# Side-chain replacements in a nanobody designed against a DUF86 protein

The target was a DUF86 domain-containing protein from Microbacteriaceae.

Target sequence: MRRTDRECLQDALDHLTVLQAHLAESDRDDQMVMDAAALRLSAAIDSVALVSEETRKGAIDGSSWRLIKSMRNRIVHAYGFMDPAVLRATFDDDIGGFERDVRRLLETLRIG

Starting nanobody, numbered sequentially like the target: EVQLVESGGGLVQAGGSLRLSCVASGINSGLGNVAWYRQPPGNERDWVATIVFGLTDYADSVKGRFTVSRDNAKNTLYLQMNSLEPEDTATYYCWDQHRQIWGQGTLVTVSS

Co-folded model of the target and the binder:
């Protein structure tokens, strides 16, 4: 059975919810917490990657999406070379906006 | 109500440098996904640079000469433009993807 765009977006939100819980319940200086949050971020991005391009473009333009995928690739393929400060800044500065984009896409699909 | 205001444009000789700023007002969170675009006189608006998740990407025509950066504490997006060429003459706009808003633009004129 094919996973729908709505199901993929909900999967992404579920990962982001767990990510936020990790950051809220634990010491942000704890490397284990940061590793777990990074894994959840990569999983959330992978879930959005399964969404049709037409749907995703409703909130995330192509130049932004290319960079979002680049973050996922760094986590998955080059995590040991990643600057922890960049990752922390992503959690502090960008996760909220990303979550809002995913929620906006879900709201669009709820009607249709 | 959120507004984006660009500044720092002006007249500069080829080979020179300028730093553009884009300040967001009326927001209670950081800028998130933001980009610079430019519109040469009589032409379409072209993508210049994007910053998302602390990662950057550039149009081929400006790569190596322009640097985009963001200071979310000040709700400000920057574009450092070096080695300017007459072809860089344009009105420069900032774009906030999450909020789907454009700034009013700042004119950069590069004379030979």
């Amino acid at each position: 059975m094919r996973r729908t765009d709505r199901e993929c977006l909900q999967d992404a939100l579920d990962h982001l919810t767990v990510l936020q819980a990790h950051l809220a319940e634990s010491d942000r200086d704890d490397q284990m917490v940061m590793d777990a949050a990074a894994l959840r971020l990569s999983a959330a991005i992978d879930s959005v990657a399964l969404v049709s391009e037409e749907t995703r473009k409703g909130a995330i333009d192509g130049s932004s999406w290319r960079l979002i995928k680049s973050m996922r690739n760094r986590i998955v393929h080059a995590y040991g070379f990643m600057d922890p400060a960049v990752l922390r800044a992503t959690f502090d500065d960008d996760i909220g906006g990303f979550e809002r984009d995913v929620r906006r896409l879900l709201e669009t699909l709820r009607i249709g | 109500e959120v507004q984006l205001v660009e500044s720092g444009g002006g007249l500069v000789q080829a080979g020179g440098s300028l730093r553009l700023s884009c300040v967001a007002s009326g927001i209670n969170s950081g800028l998130g996904n933001v980009a610079w675009y430019r519109q040469p006189p009589g032409n379409e608006r072209d993508w210049v640079a994007t910053i998302v998740f602390g990662l950057t990407d550039y149009a081929d025509s400006v790569k190596g000469r322009f640097t985009v950066s963001r200071d979310n504490a000040k709700n400000t997006l920057y574009l450092q433009m070096n080695s300017l060429e007459p072809e860089d003459t344009a009105t420069y706009y900032c774009w906030d993807q999450h909020r789907q808003i454009w700034g009013q633009g700042t004119l950069v004129t590069v004379s030979s």

Every structure and effect described here comes from computational prediction, and none was measured.

1. Replacing Gly30 with Arg in the binder's CDR1 was expected to help. Glycine had made no lasting contact, whereas arginine formed a salt bridge with target Asp93. A long, positive side chain apparently reached an acidic group that glycine could not. This mutant became the reference, the best design so far and the basis for further replacements.

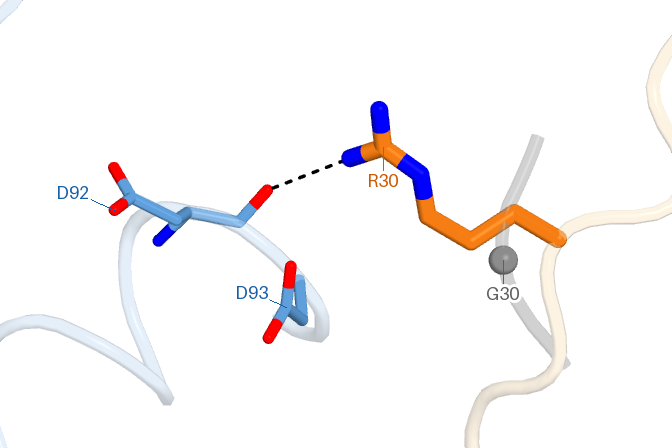
Gly30 to Arg near target Asp92 and Asp93, with the old side chain gray, the new one orange and target residues blue. These views use one predicted model apiece and draw its polar contacts as dashes; the text goes by what most predictions agree on, which may be fewer bonds.

2. Arg30 to His, together with Phe53 to Leu in CDR2, was expected to hurt substantially. Histidine lost the salt bridge to target Asp93 and only grazed target Arg100. Leucine kept the phenylalanine's packing against target Ile68, Met71, Thr90 and Asp94 but did not reach Phe98. Either loss could have contributed, and the reference was unchanged.

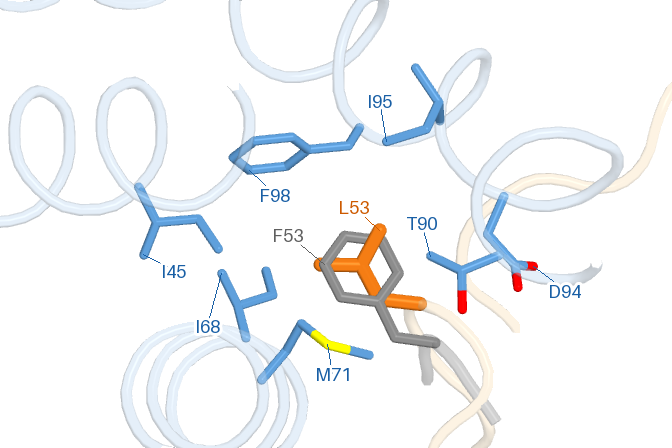
Phe53 to Leu among target Ile68, Met71, Thr90, Asp94 and Phe98.

3. The mutant combining Thr50 to Ile in CDR2 with Gln97 to Arg in CDR3 was predicted to hurt binding and was dropped. Isoleucine, lacking a hydroxyl, gave up the hydrogen bond to target Ser63, as well as packing on Leu67. Arginine formed salt bridges with target Asp61 and Asp101, where glutamine had made hydrogen bonds. Added charge pairs were therefore not enough to improve this mutant.

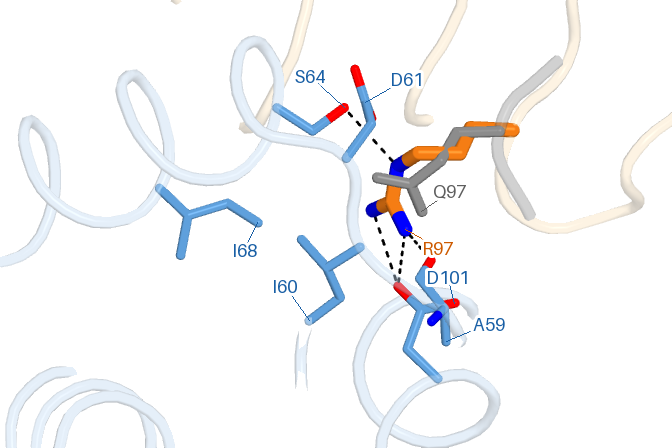
Gln97 to Arg near target Ala59, Asp61, Ser64 and Asp101.

4. Asn33 to Asp in CDR1 and Leu55 to Arg in CDR2 were jointly expected to hurt severely. No reliable binding pose emerged, and neither was kept. Asparagine had lain loosely near target Asp101, which might repel an aspartate. Leucine had packed on target Leu67, Ser70, Met71 and Arg74, a partly hydrophobic, partly positive surface that probably suits arginine poorly.

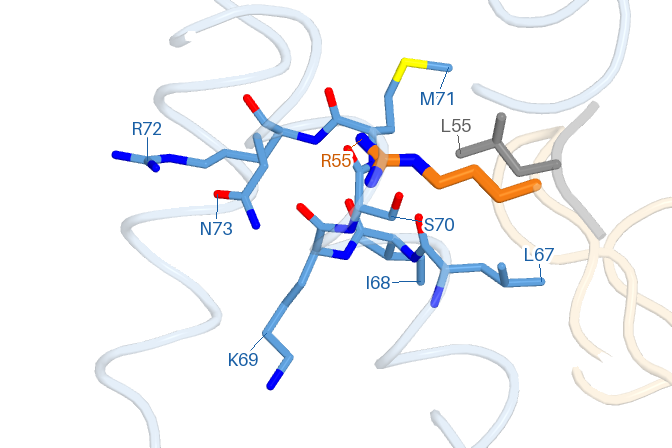
Leu55 to Arg, laid onto the earlier pose, near target Leu67, Ser70 and Met71.

5. Two CDR3 replacements, His98 to Asn and Gln100 to Arg, were expected to help. Asparagine preserved histidine's contacts with target Gly97, Asp101 and Arg104, and its amide added a hydrogen bond to the Gly97 backbone. The binder's new Arg100, like the glutamine before it, only brushed the target. The added bond is a plausible cause, although the replacements were not tested separately. Both entered the reference.

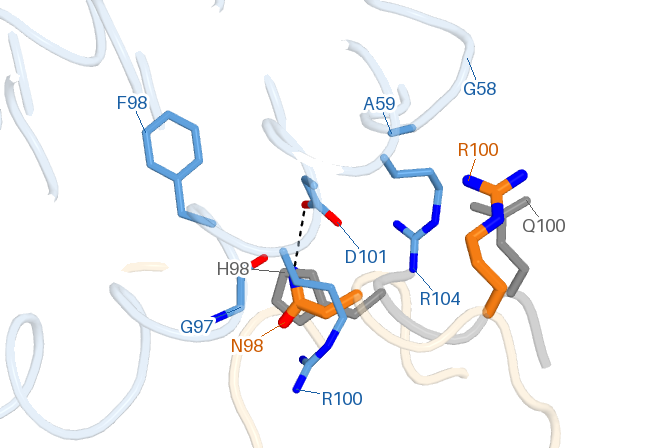
His98 to Asn and Gln100 to Arg near target Ala59, Gly97, Asp101 and Arg104.

6. Phe53 to Pro alone was expected to hurt greatly and was discarded. The phenylalanine had packed among target Leu41, Ile68, Met71, Thr90, Asp94 and Phe98, with its backbone hydrogen-bonded to Asp94. With proline, the model could not place the binder reliably. Proline is much smaller, lacks a backbone NH and restricts loop shape, any of which could have disrupted this largely hydrophobic contact.

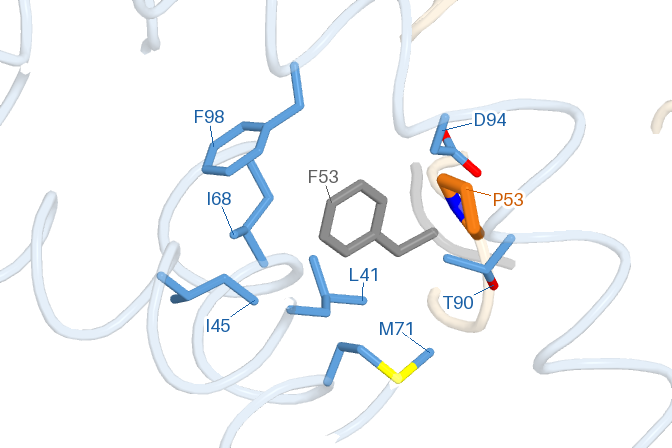
Phe53 to Pro, laid onto the earlier pose, near target Leu41, Ile68, Met71 and Phe98.

7. For Asn33 to Gln with Asp57 to Gln, the expectation was that they would hurt considerably. The longer side chain at position 33 lost the hydrogen bond to target Ser64. In CDR2, neutral Gln57 still packed on target Leu67 but could not reproduce the aspartate's salt bridge with Arg66. Both original residues, each with a specific polar partner, were retained.

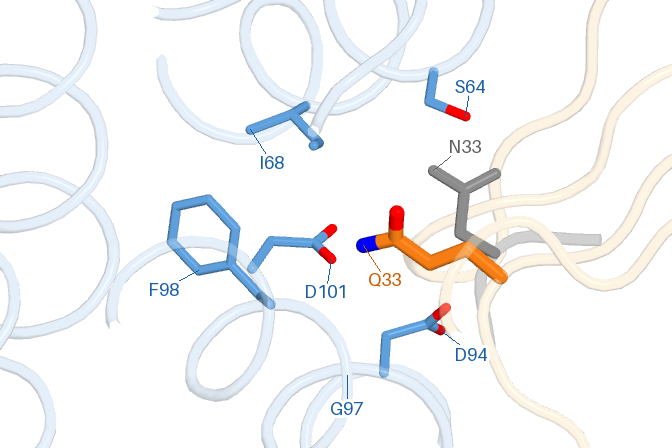
Asn33 to Gln near target Ser64, Ile68, Asp94 and Asp101.

8. Phe53 to Tyr, paired with Leu55 to Gly, was expected to hurt. Tyrosine still touched target Ile68 and Phe98 but lost Leu41, Met71 and Thr90, perhaps because its hydroxyl was awkward in nonpolar surroundings. Glycine removed nearly all of leucine's packing along the target helix bearing Leu67 and Met71. The reference stayed as it was.

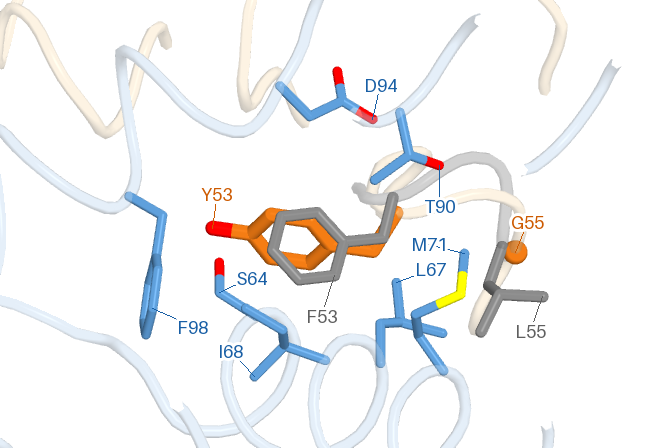
Phe53 to Tyr and Leu55 to Gly near target Leu67, Ile68, Met71 and Phe98.

9. Arg30 to Asn and Asn98 to Thr together were predicted to hurt binding markedly, so neither was adopted. The short, neutral Asn30 lost the salt bridge and packing with target Asp93. Threonine rested against target Gly97 and Arg100 without the hydrogen bonds that Asn98 had made to Gly97, Asp101 and Arg104. Polar contacts thus disappeared from both loops.

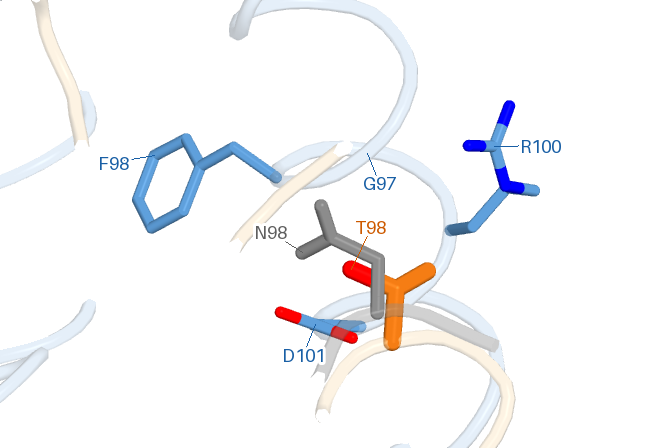
Asn98 to Thr near target Gly97, Arg100 and Asp101.

10. The next mutant carried Leu55 to Tyr and, in CDR3, Arg99 to Gln; it was expected to hurt badly and was set aside. Tyrosine packed on target Leu67, Ser70 and Met71 but not Arg74. Glutamine removed a positive charge close to target Arg100, which should in principle relieve repulsion, and made no lasting contact. These modest changes did not explain the size of the effect.

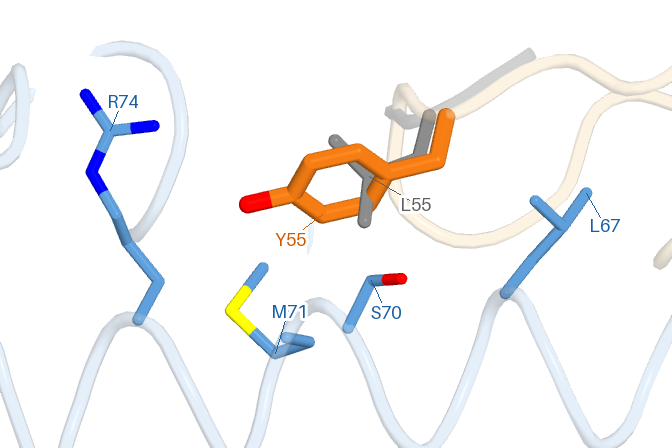
Leu55 to Tyr near target Leu67, Ser70, Met71 and Arg74.

11. Shortening two CDR3 side chains, Gln97 to Asn and Asn98 to Ser, was expected to hurt. Asn97 kept the hydrogen bond to the target's Ala59 backbone and gained one to Asp101. Ser98 bonded to target Arg100 but lost the bonds to Gly97 and Asp101, which an amide may bridge better than a hydroxyl. The pair was not carried forward.

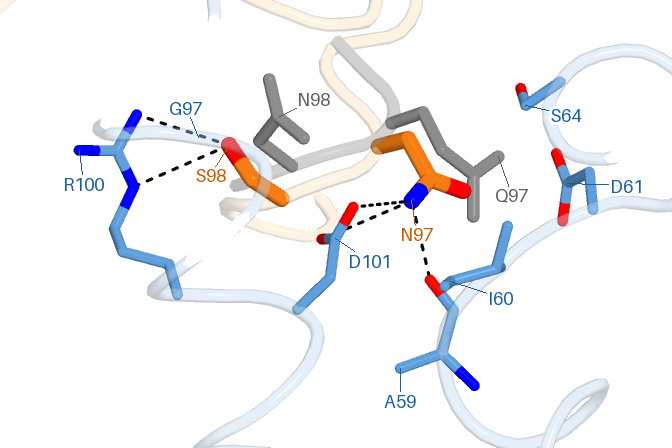
Gln97 to Asn and Asn98 to Ser near target Ala59, Gly97, Arg100 and Asp101.

12. When Leu55 to Tyr was combined with Asn98 to Thr, the pair was expected to hurt strongly. Tyrosine again missed target Arg74. Threonine kept the backbone hydrogen bond to target Arg104 but again made none to Gly97 or Asp101. Each replacement had now appeared in two unfavorable mutants, though never alone, and the reference kept Leu55 and Asn98.

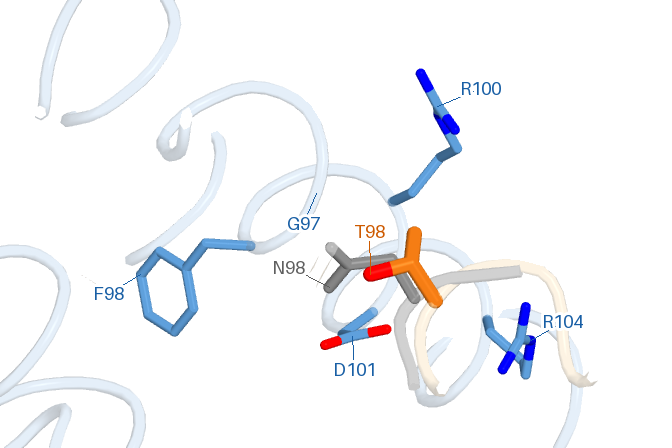
Asn98 to Thr near target Gly97, Asp101 and Arg104.

13. The single CDR1 replacement Leu31 to Ser was expected to hurt and was not kept. Neither side chain made more than a glancing contact, but the binder's framework Arg70 lost its salt bridge with target Asp93. The effect was probably indirect, with leucine perhaps supporting the shape of the loop.

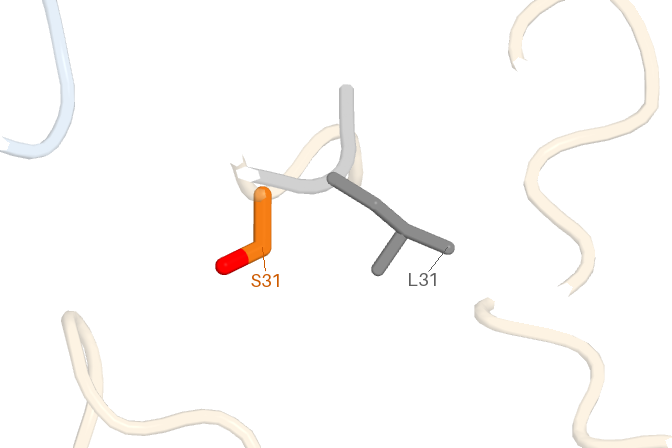
Leu31 to Ser, with no target residue near enough to be drawn.

14. Arg30 to Tyr with Thr50 to Val was expected to hurt by a wide margin. Tyrosine exchanged the salt bridge with target Asp93 for a hydrogen bond and packing with target Arg100. Valine, although shaped like threonine, only skimmed target Leu67, on which threonine had packed. The new aromatic contact evidently did not compensate, and the reference stood.

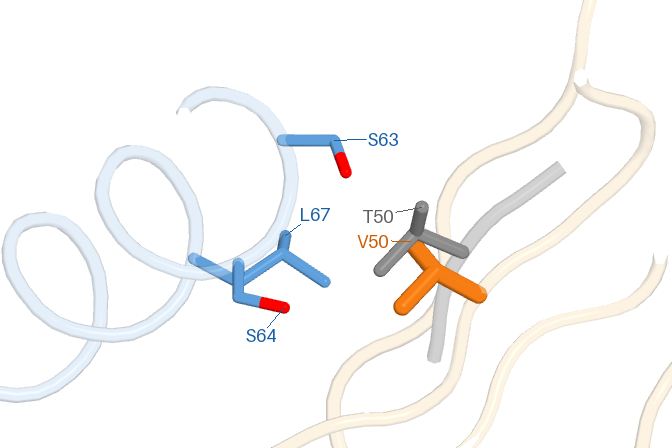
Thr50 to Val near target Ser63, Ser64 and Leu67.

15. Arg30 to Lys was expected to make little difference, and arginine was retained. Lysine packed on target Asp93 and hydrogen-bonded to the Asp92 backbone, without the salt bridge. Given the histidine, asparagine and tyrosine mutants, this suggested that a long, positive side chain near these aspartates mattered more than one particular bond.

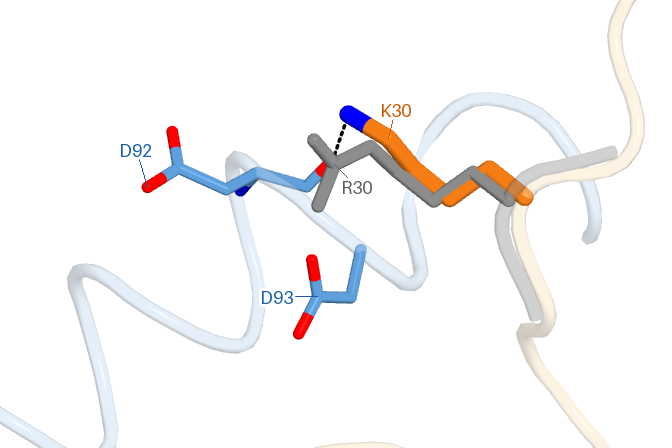
Arg30 to Lys near target Asp92 and Asp93.

16. On its own, Leu55 to Asp was predicted to hurt binding severely and was rejected. Aspartate formed a salt bridge with target Arg74, but packing on Leu67, Ser70 and Met71 was lost and the binder adopted a different pose. Leucine's hydrophobic fit appeared more valuable here than a complementary charge.

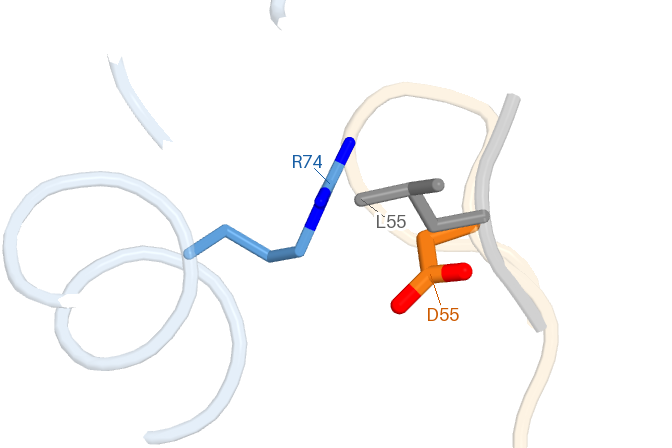
Leu55 to Asp near target Arg74, with the old binder laid onto the new pose.

17. Gly32 to Ser and Asn33 to Ser, neighbors in CDR1, were together expected to help. Glycine had hardly touched the target, whereas Ser32 packed against and hydrogen-bonded to target Asp94. Ser33 preserved the hydrogen bond to target Ser64, and the binder's Trp95 gained one to target Asp61. Small hydroxyl side chains seemed to suit this polar surface, though their separate contributions were unresolved. This mutant became the reference.

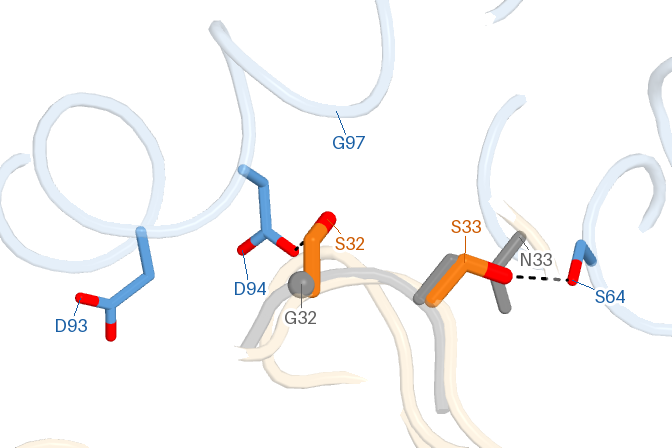
Gly32 to Ser and Asn33 to Ser near target Ser64, Asp93 and Asp94.

18. Val52 to Trp in CDR2, accompanied by Arg99 to Tyr, was expected to hurt substantially. Tryptophan reached target Asp94 and Phe98 but left Leu67, while the binder's Ser32 lost packing on Asp94 and its Phe53 lost Leu41. The large ring may have crowded its neighbors. Tyr99 only grazed target Arg100, against which arginine had packed despite the like charge. Neither replacement was kept.

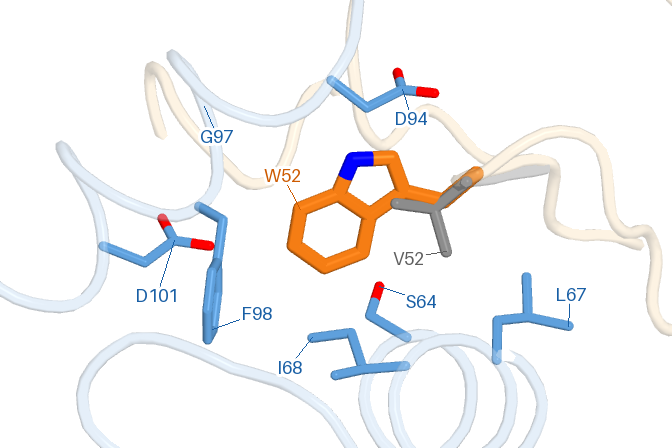
Val52 to Trp near target Ser64, Leu67, Ile68, Asp94 and Phe98.

19. Phe53 to Leu, this time alone, was expected to hurt and was dropped. Leucine packed on target Ile68, Met71 and Thr90 but lost Leu41, Asp94 and Phe98, along with the backbone hydrogen bonds to Thr90 and Asp94. Hydrophobicity alone seemed insufficient without the size and shape of the phenyl ring.

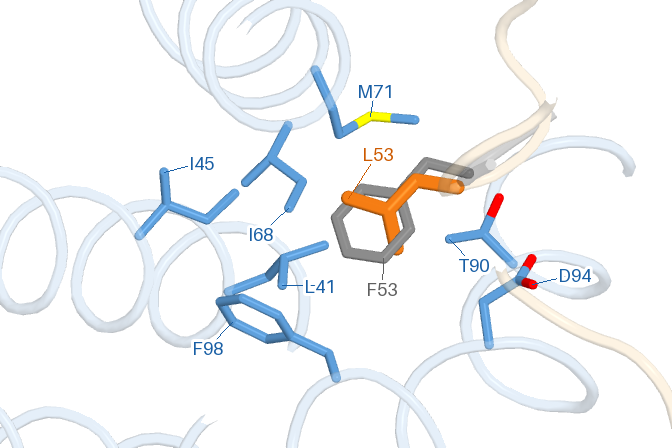
Phe53 to Leu among target Leu41, Ile68, Met71, Thr90 and Phe98.

The best design was mutant 17, which carried Gly30 to Arg, Gly32 to Ser, Asn33 to Ser, His98 to Asn and Gln100 to Arg. It was predicted to bind far better than the starting nanobody, with a confidently modelled interface.

Final sequence: EVQLVESGGGLVQAGGSLRLSCVASGINSRLSSVAWYRQPPGNERDWVATIVFGLTDYADSVKGRFTVSRDNAKNTLYLQMNSLEPEDTATYYCWDQNRRIWGQGTLVTVSS

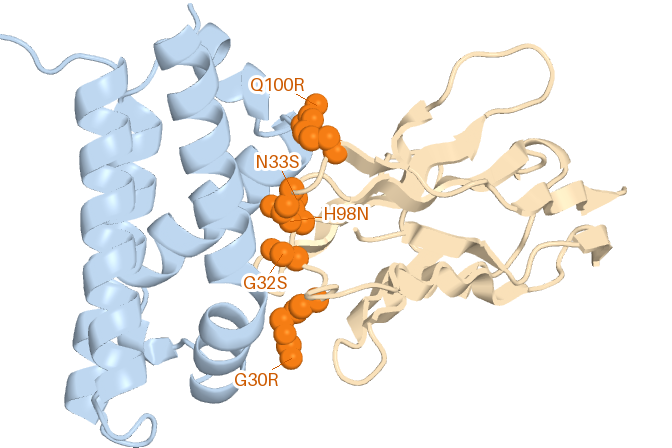
The final complex, with the target pale blue, the binder pale orange and side chains that differ from the start as orange spheres.

The predictions favored a hydrophobic center in the binder's CDR2: Phe53 against target Leu41, Ile68, Met71 and Phe98, with compact Val52 and Leu55 along the helix bearing target Leu67. At its edge, every retained design had binder Thr50 near target Ser63 and binder Asp57 paired with target Arg66.

Around this center, the target's acidic residues favored positive charges and hydrogen-bond donors. Binder position 30 suited Arg or Lys near target Asp93, and framework Arg70 paired with target Asp93 and Asp94. Serines at binder positions 32 and 33 met target Asp94 and Ser64, while the amides of binder Gln97 and Asn98 engaged target Asp61, Gly97 and Asp101.

Single replacements argued against Pro or Leu at binder position 53, Asp at 55 and Ser at 31. Paired replacements argued less directly against neutral residues at 30, bulky rings at 52 and 55, and Ser or Thr at 98. The predictions favored adding polar contacts around the hydrophobic center while leaving its packing intact.